Editing a nanobody against an Actinomycetes glyoxalase

The target is a glyoxalase from Actinomycetes, possibly a single domain of it: MTTLYVLDIPEFDDLVRVARDTGYGIRSAGDYVEVTADGPLVLARDAVGARPAIWFAALTGGYSGRLVHLDEDELCLDEG

The starting binder is this nanobody, numbered sequentially along its chain: QVQLVESGGGSVQAGGSLRLSCAASGNTEYIVLLGWFRQAPGKEREGVAALLTGNGVTYYADSVKGRFTVSLDNAKNTVYLQMNSLKPEDTALYYCAAVVLVPGGGGRRLELIEYWGQGTQVTVSA

A model of the two together, with the target as the first chain:
């Protein structure tokens, strides 16, 4: 299971929406939204629409698993 | 408000090294990310290296891994980019960026705000 802890802020509302539409688990946990996947967790920047520097801040809340990559196009975590 | 001032750009021959600095000032205690982006003529701006200040996670573009190192001096609120083994394709305008967590108004308590420096030119000759 792979988890991304997303700050519950307006700048990431589209990220959460895309994650839900992709089929990842979504759970509010205080100041965070927990995004969970069975296996790899992959988010495309184009679908999320985040501004360039804010996109790289998506990991601010932390994650479980292994960061495979984060670039201007894609965020990928896996179970490690 | 956060202000970013880059320095350290210049011209160097291939194989050379440069060190970029970006000093952050203003309301810096809530900076959550400091990083470097670059834009070559005719190309889109791309991420080069970044550091999450809270947990120390770093990002590097594939094209610079092993050659560039991002680091942070917390006491000076200054992020550095050490660029080694420079290649002509590293020629670009290099921008410092900060992502700052600020108190929000309205229905949310927090927001992220993106700040950018003016850029510093790096030119690498063959």

Every structure and outcome here is a computed view of the interface, and none comes from a laboratory measurement.

Is predicted binding lower or higher after Y59R in the binder's CDR2? Lower, so the starting design remains the incumbent, the best design so far. Tyr59 rests against the target's Phe56, Leu70 and Asp71. With arginine there, the complex has no reliable modelled arrangement, so the new contacts cannot be read. A charge may suit this partly hydrophobic patch poorly.

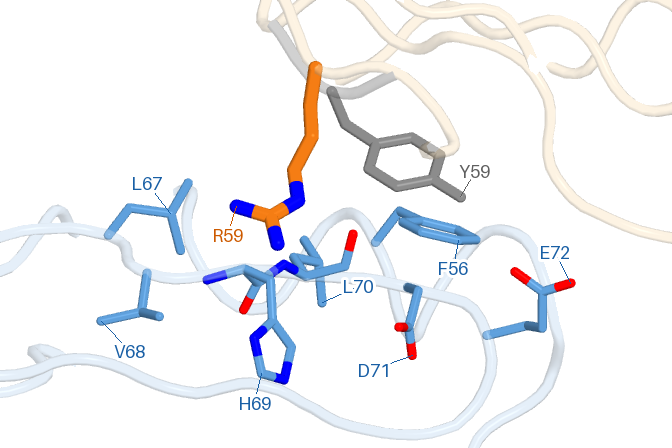
Y59R near the target's Phe56, Leu70 and Asp71, with the variant laid onto the earlier pose, the old side chain gray, the new one orange and target residues blue. Here and below, any dashes link polar atoms that lie close in one sampled model; the text counts only contacts that most of the models share.

Does E111H in CDR3 raise, lower or preserve predicted binding? It raises it greatly, and this variant becomes the incumbent. The binder's Glu111 sits close to the target's Glu11, pairing two negative charges. Histidine only grazes the target's Pro10 and Glu11, so the gain probably comes from relieving repulsion more than from any new contact.

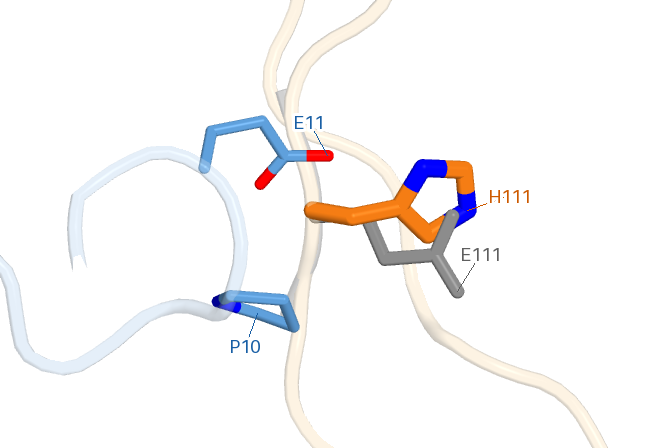
E111H beside the target's Pro10 and Glu11.

Does H111Y, at the same position, damage the interface? Yes, predicted binding suffers, and His111 stays. Tyrosine brushes the target's Ile9 and Glu11, much as histidine brushes Pro10 and Glu11. Such faint contacts do not explain the drop, but removing the negative charge is evidently not all that matters here.

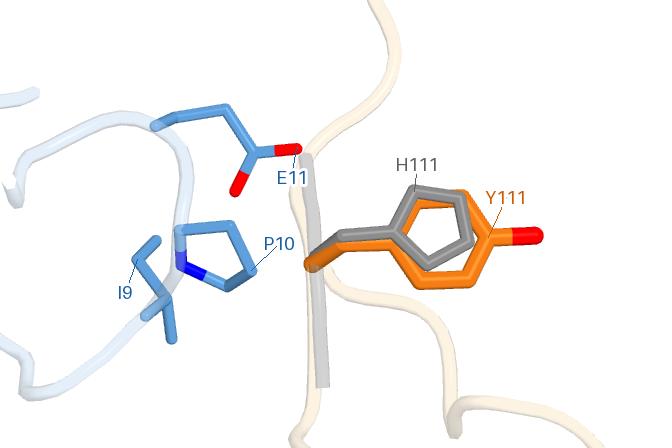
H111Y with the target's Ile9, Pro10 and Glu11.

Is N55Q in CDR2 likely to hurt the interaction? No, the predicted interaction stays about the same, and the incumbent stands. Asn55 skims the target's Leu59, Thr60 and Gly62. The longer glutamine hydrogen-bonds to the backbone of Leu59 and Thr60 and leans on Thr60. These bonds may do little more than replace ones made with water.

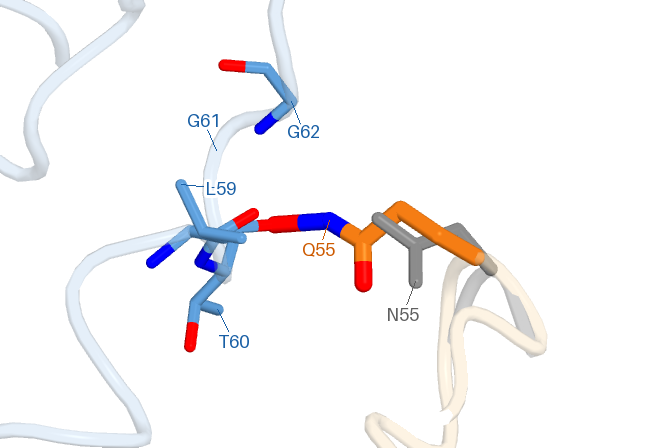
N55Q near the target's Leu59, Thr60 and Gly62.

Which way does binding move with L33I in CDR1 and L110R in CDR3 together? Neither way appreciably in the prediction, so neither edit is kept. Ile33 meets the target's Phe56 and Ala57 just as leucine does. Leu110 only grazes the target's Ile9 to Glu11, whereas arginine lies against Ile9 and Asp31 and hydrogen-bonds to the Asp31 backbone. Elsewhere, the binder's Leu101 reaches the target's Leu7, but its Val99 leaves the target's Ile54 and its Glu114 loses a bond to the Ala53 backbone. Gains and losses may cancel, though the two edits cannot be judged separately.

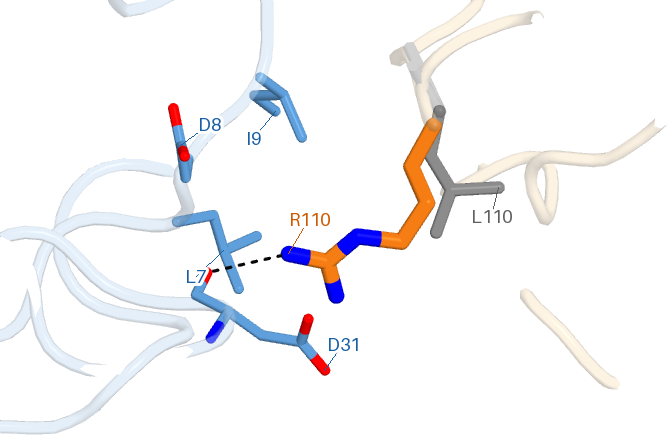
L110R with the target's Leu7, Asp8, Ile9 and Asp31.

Is modelled binding lower or higher after L52I in CDR2? Neither; it is essentially the same, and leucine stays. The binder's Leu52 sits against the target's Leu59. Isoleucine keeps that contact and adds Thr60, while the binder's Asn55 gains a hydrogen bond to the Thr60 backbone. Reshaping a hydrophobic side chain of the same size seems to matter little here.

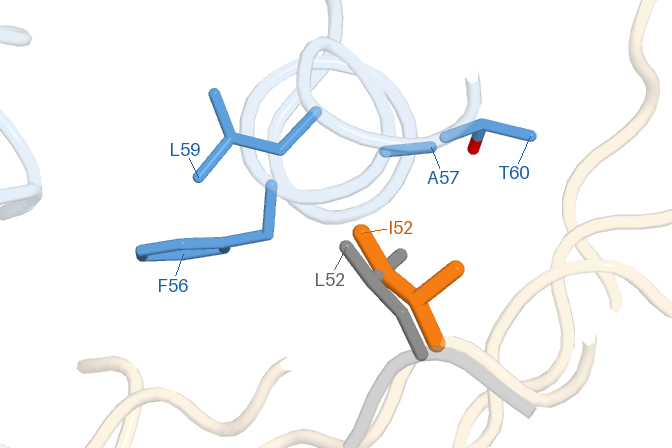
L52I beside the target's Leu59 and Thr60.

Does T58S in CDR2 raise, lower or preserve binding? It is predicted to preserve it, and the incumbent is unchanged. Neither threonine nor serine makes lasting contact with the target, so removing a methyl group presumably goes unnoticed at the interface.

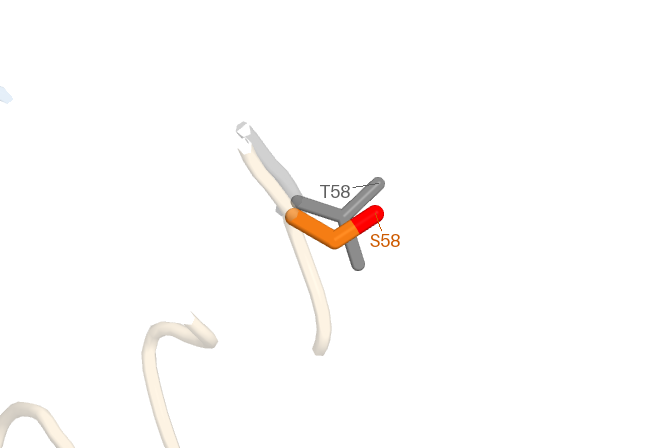
T58S, with no target residue near enough to draw.

Does E114V in CDR3 damage the interface? No, predicted binding holds, though the edit is not carried forward. Glu114 lies against the target's helical Ala53 and Ile54 and hydrogen-bonds to their backbone. Valine cannot make those bonds and keeps only the Ala53 contact. The binder's Leu33 also leaves the target's Ala57, and its Val99 leaves the target's Ile54. The contacts do not explain why so much can be lost at no evident cost.

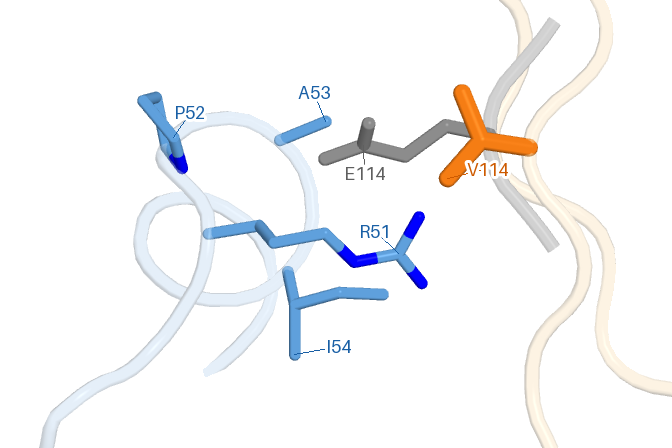
E114V next to the target's Ala53 and Ile54.

Is L52N in CDR2 likely to hurt the interaction? No, it is predicted to help, and this variant becomes the incumbent. The binder trades leucine's contact with the target's Leu59 for a hydrogen bond from asparagine to Thr60, although its Leu33 slips off the target's Ala57. Since isoleucine also reaches Thr60 without benefit, the likely advantage is a polar partner for the threonine's hydroxyl.

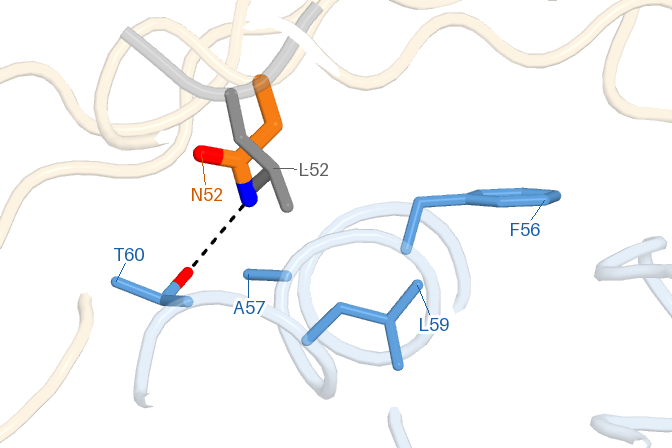
L52N beside the target's Leu59 and Thr60.

Which way does binding move when Y59R is made on this incumbent? Sharply downward in the prediction, so Tyr59 stays. Tyrosine covers the target's Phe56, Leu70 and Asp71. Arginine still meets Phe56 and hydrogen-bonds to the Leu70 backbone, but forms no salt bridge with Asp71. Added contacts from the binder's Leu33 to the target's Ala57, and from its His111 to Glu11, do not compensate. An unpaired charge beside hydrophobic residues is a plausible cost.

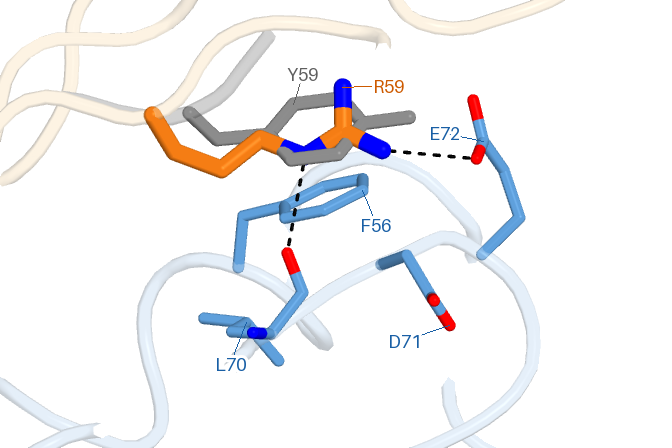
Y59R with the target's Phe56, Leu70, Asp71 and Glu72.

Is predicted binding lower or higher after V99Y in CDR3? Much lower, and the edit is dropped. Val99 nestles against Ala53 and Ile54 on the target's helix. With tyrosine, no trustworthy arrangement of the complex emerges. The ring is probably too large for the space valine fills, although there is no dependable structure to confirm this.

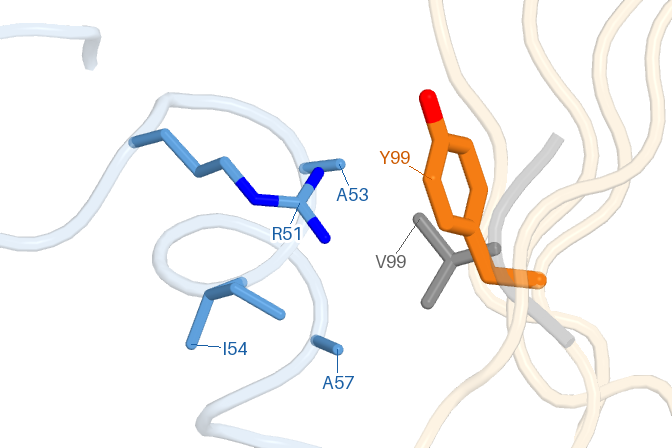
V99Y near the target's Ala53, Ile54 and Ala57.

Does L110W in CDR3 raise, lower or preserve modelled binding? It preserves it, and the incumbent stands. Despite its size, tryptophan only brushes the target's Ile9 and Pro10, much like leucine. The binder's neighboring arginines trade roles: Arg109 gives up its salt bridge with the target's Asp8 and its hold on Ile9, while Arg108 pairs with Asp8 and Asp13 and settles against Pro10. One arginine seems able to stand in for the other.

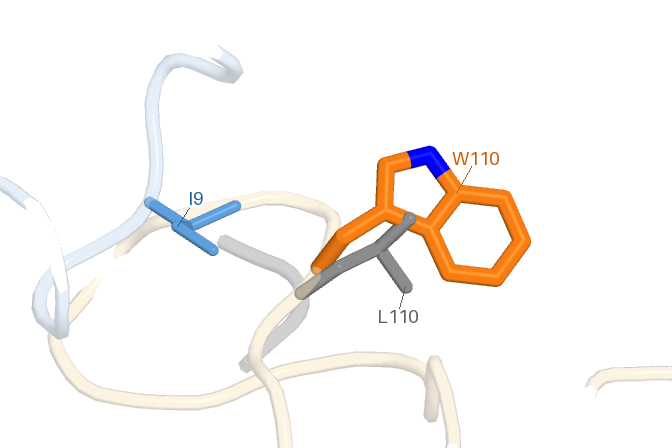
L110W beside the target's Ile9.

Does Y59K in CDR2 damage the interface? Yes, predicted binding suffers badly, and tyrosine is retained. Of tyrosine's partners on the target, Phe56, Leu70 and Asp71, lysine keeps only Leu70. The binder's Leu33 and Val99 gain contact with the target's Ala57, and its His111 with Glu11, to no avail. As with arginine, a positive charge finds no salt bridge here, which may be the problem.

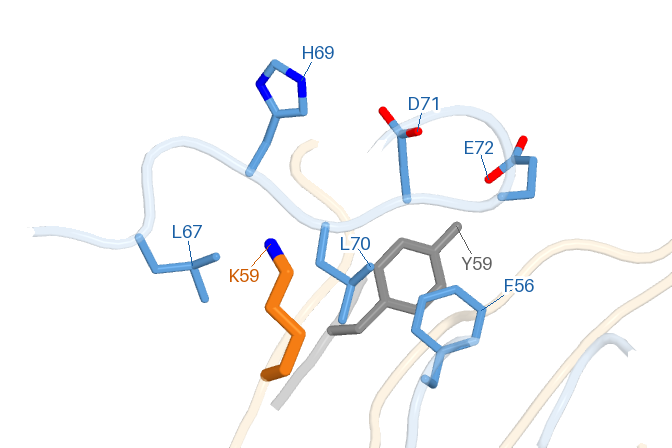
Y59K with the target's Phe56, Leu70 and Asp71.

Is R109F in CDR3 likely to hurt the interaction? No, the computed interaction stays about the same, and arginine is kept. Arg109 forms salt bridges with the target's Asp8 and Asp13, hydrogen-bonds to the backbone of Asp8 and Ile9, and lies along Ile9 and Pro10. Phenylalanine merely skims Asp8 and Ile9. New contacts from the binder's Leu101 to the target's Leu7, and from its His111 to Glu11, may offset the loss, or the salt bridges may be worth less than they appear.

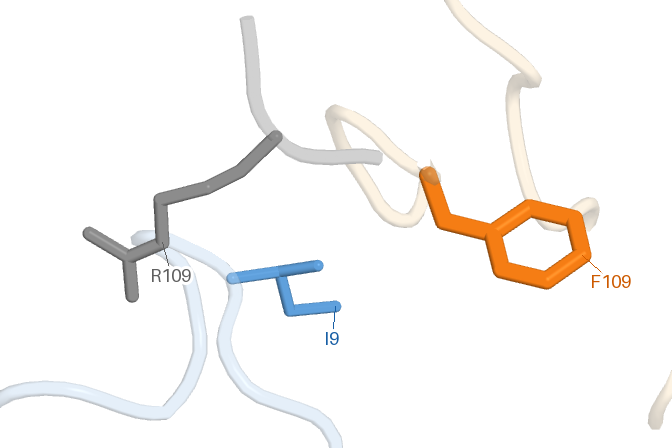
R109F near the target's Ile9, with the old binder laid onto the new pose.

Which way does binding move with Y59D in CDR2? Downward in the prediction, so the incumbent stays. Aspartate touches the target's Leu70 and hydrogen-bonds to its backbone, but gives up tyrosine's contacts with Phe56 and Asp71. The binder's Leu33 regains the target's Ala57. Both signs of charge now fare worse than tyrosine, which suggests that this patch prefers a neutral side chain.

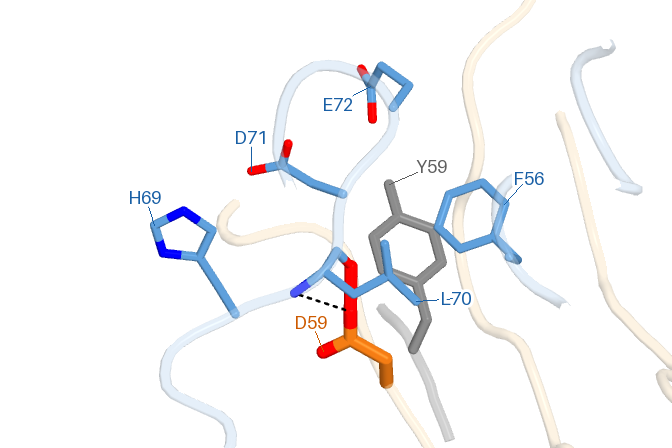
Y59D with the target's Phe56, Leu70, Asp71 and Glu72.

Is predicted binding lower or higher after G54I in CDR2? Higher, and this variant becomes the incumbent. The binder's Gly54 has no side chain and no lasting contact with the target. Isoleucine reaches the target's Thr60 and rests against it. Threonine offers a methyl group as well as a hydroxyl, so the gain plausibly comes from covering nonpolar surface.

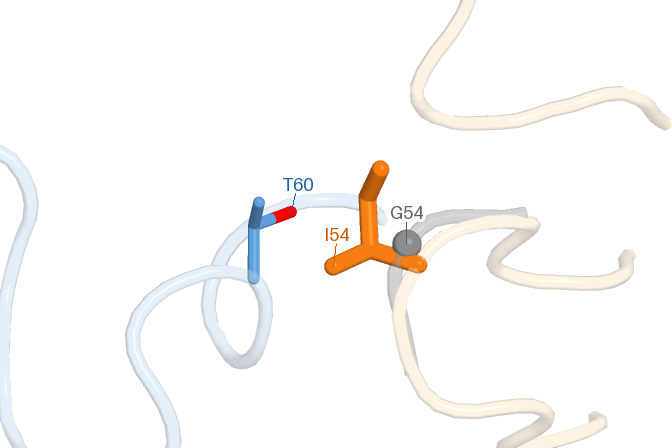
G54I beside the target's Thr60.

Does H111E in CDR3 raise, lower or preserve predicted binding? It lowers it, and histidine stays. Where His111 lightly touches the target's Ile9 to Glu11, glutamate restores the negative charge next to Glu11. The binder's arginines also shift: Arg109 leaves the target's Asp8, Ile9 and Pro10 and pairs with Asp31, while Arg108 takes up Pro10 and Asp13. The reversal supports the inference that repulsion from Glu11 is costly.

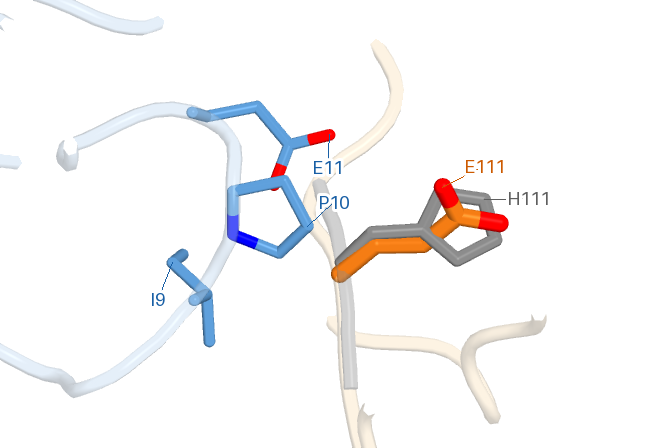
H111E with the target's Ile9, Pro10 and Glu11.

Do Y59T in CDR2 and L110G in CDR3 together damage the interface? No, predicted binding benefits, and both edits enter the incumbent. Here Tyr59 lies against the target's Phe56 and Asp71, while the smaller, still neutral threonine meets Leu70 instead. Gly110 grazes the target's Ile9 to Glu11 just as leucine does. In the binder's framework, Trp116 gains contact with the target's Pro52, and Glu46 is no longer close to the like-charged Glu72, although Asp62 now approaches the like-charged Asp71. Neither edit is tried alone, so the credit cannot be divided.

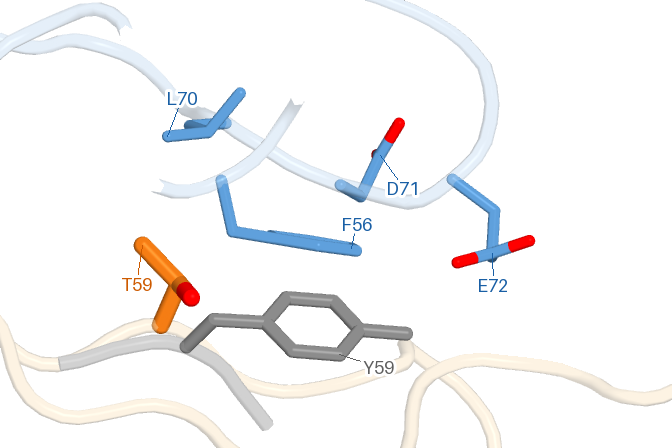
Y59T with the target's Phe56, Leu70, Asp71 and Glu72.

That variant is the best design overall. It carries L52N, G54I, Y59T, L110G and E111H, and its predicted binding is far better than the starting design's, with a confidently modelled interface.

Its sequence is: QVQLVESGGGSVQAGGSLRLSCAASGNTEYIVLLGWFRQAPGKEREGVAALNTINGVTTYADSVKGRFTVSLDNAKNTVYLQMNSLKPEDTALYYCAAVVLVPGGGGRRGHLIEYWGQGTQVTVSA

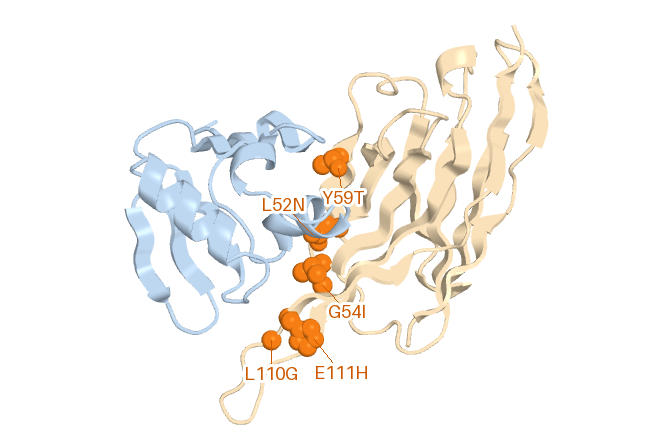
The whole final complex, with the target pale blue, the binder pale orange and the side chains that differ from the start as orange spheres.

What does this target want from a binder? The predictions favor hydrophobic cover for the target's stretch from Pro52 to Thr60, supplied by the binder's Val32, Leu33, Phe37, Ala50, Val99 and Trp116, of which only Leu33 and Val99 are tested. Position 99 appears to need a compact side chain. Around the target's Thr60, they favor a hydrogen-bonding asparagine at binder position 52 and a nonpolar isoleucine at 54. Beside the target's Leu70, binder position 59 does best when neutral, as tyrosine or, together with Gly110, as threonine.

At the target's acidic loop, the binder's Leu112 lies against Ile9, Glu11 and Phe12, and histidine is the best residue tried at binder position 111. The binder's Arg109 and Glu114 make appealing polar contacts, yet each can be replaced with little predicted change, and its positions 55, 58 and 110 also seem tolerant. The predictions argue against a negative charge beside the target's Glu11, a charge of either sign at binder position 59, and tyrosine at binder position 99 or 111.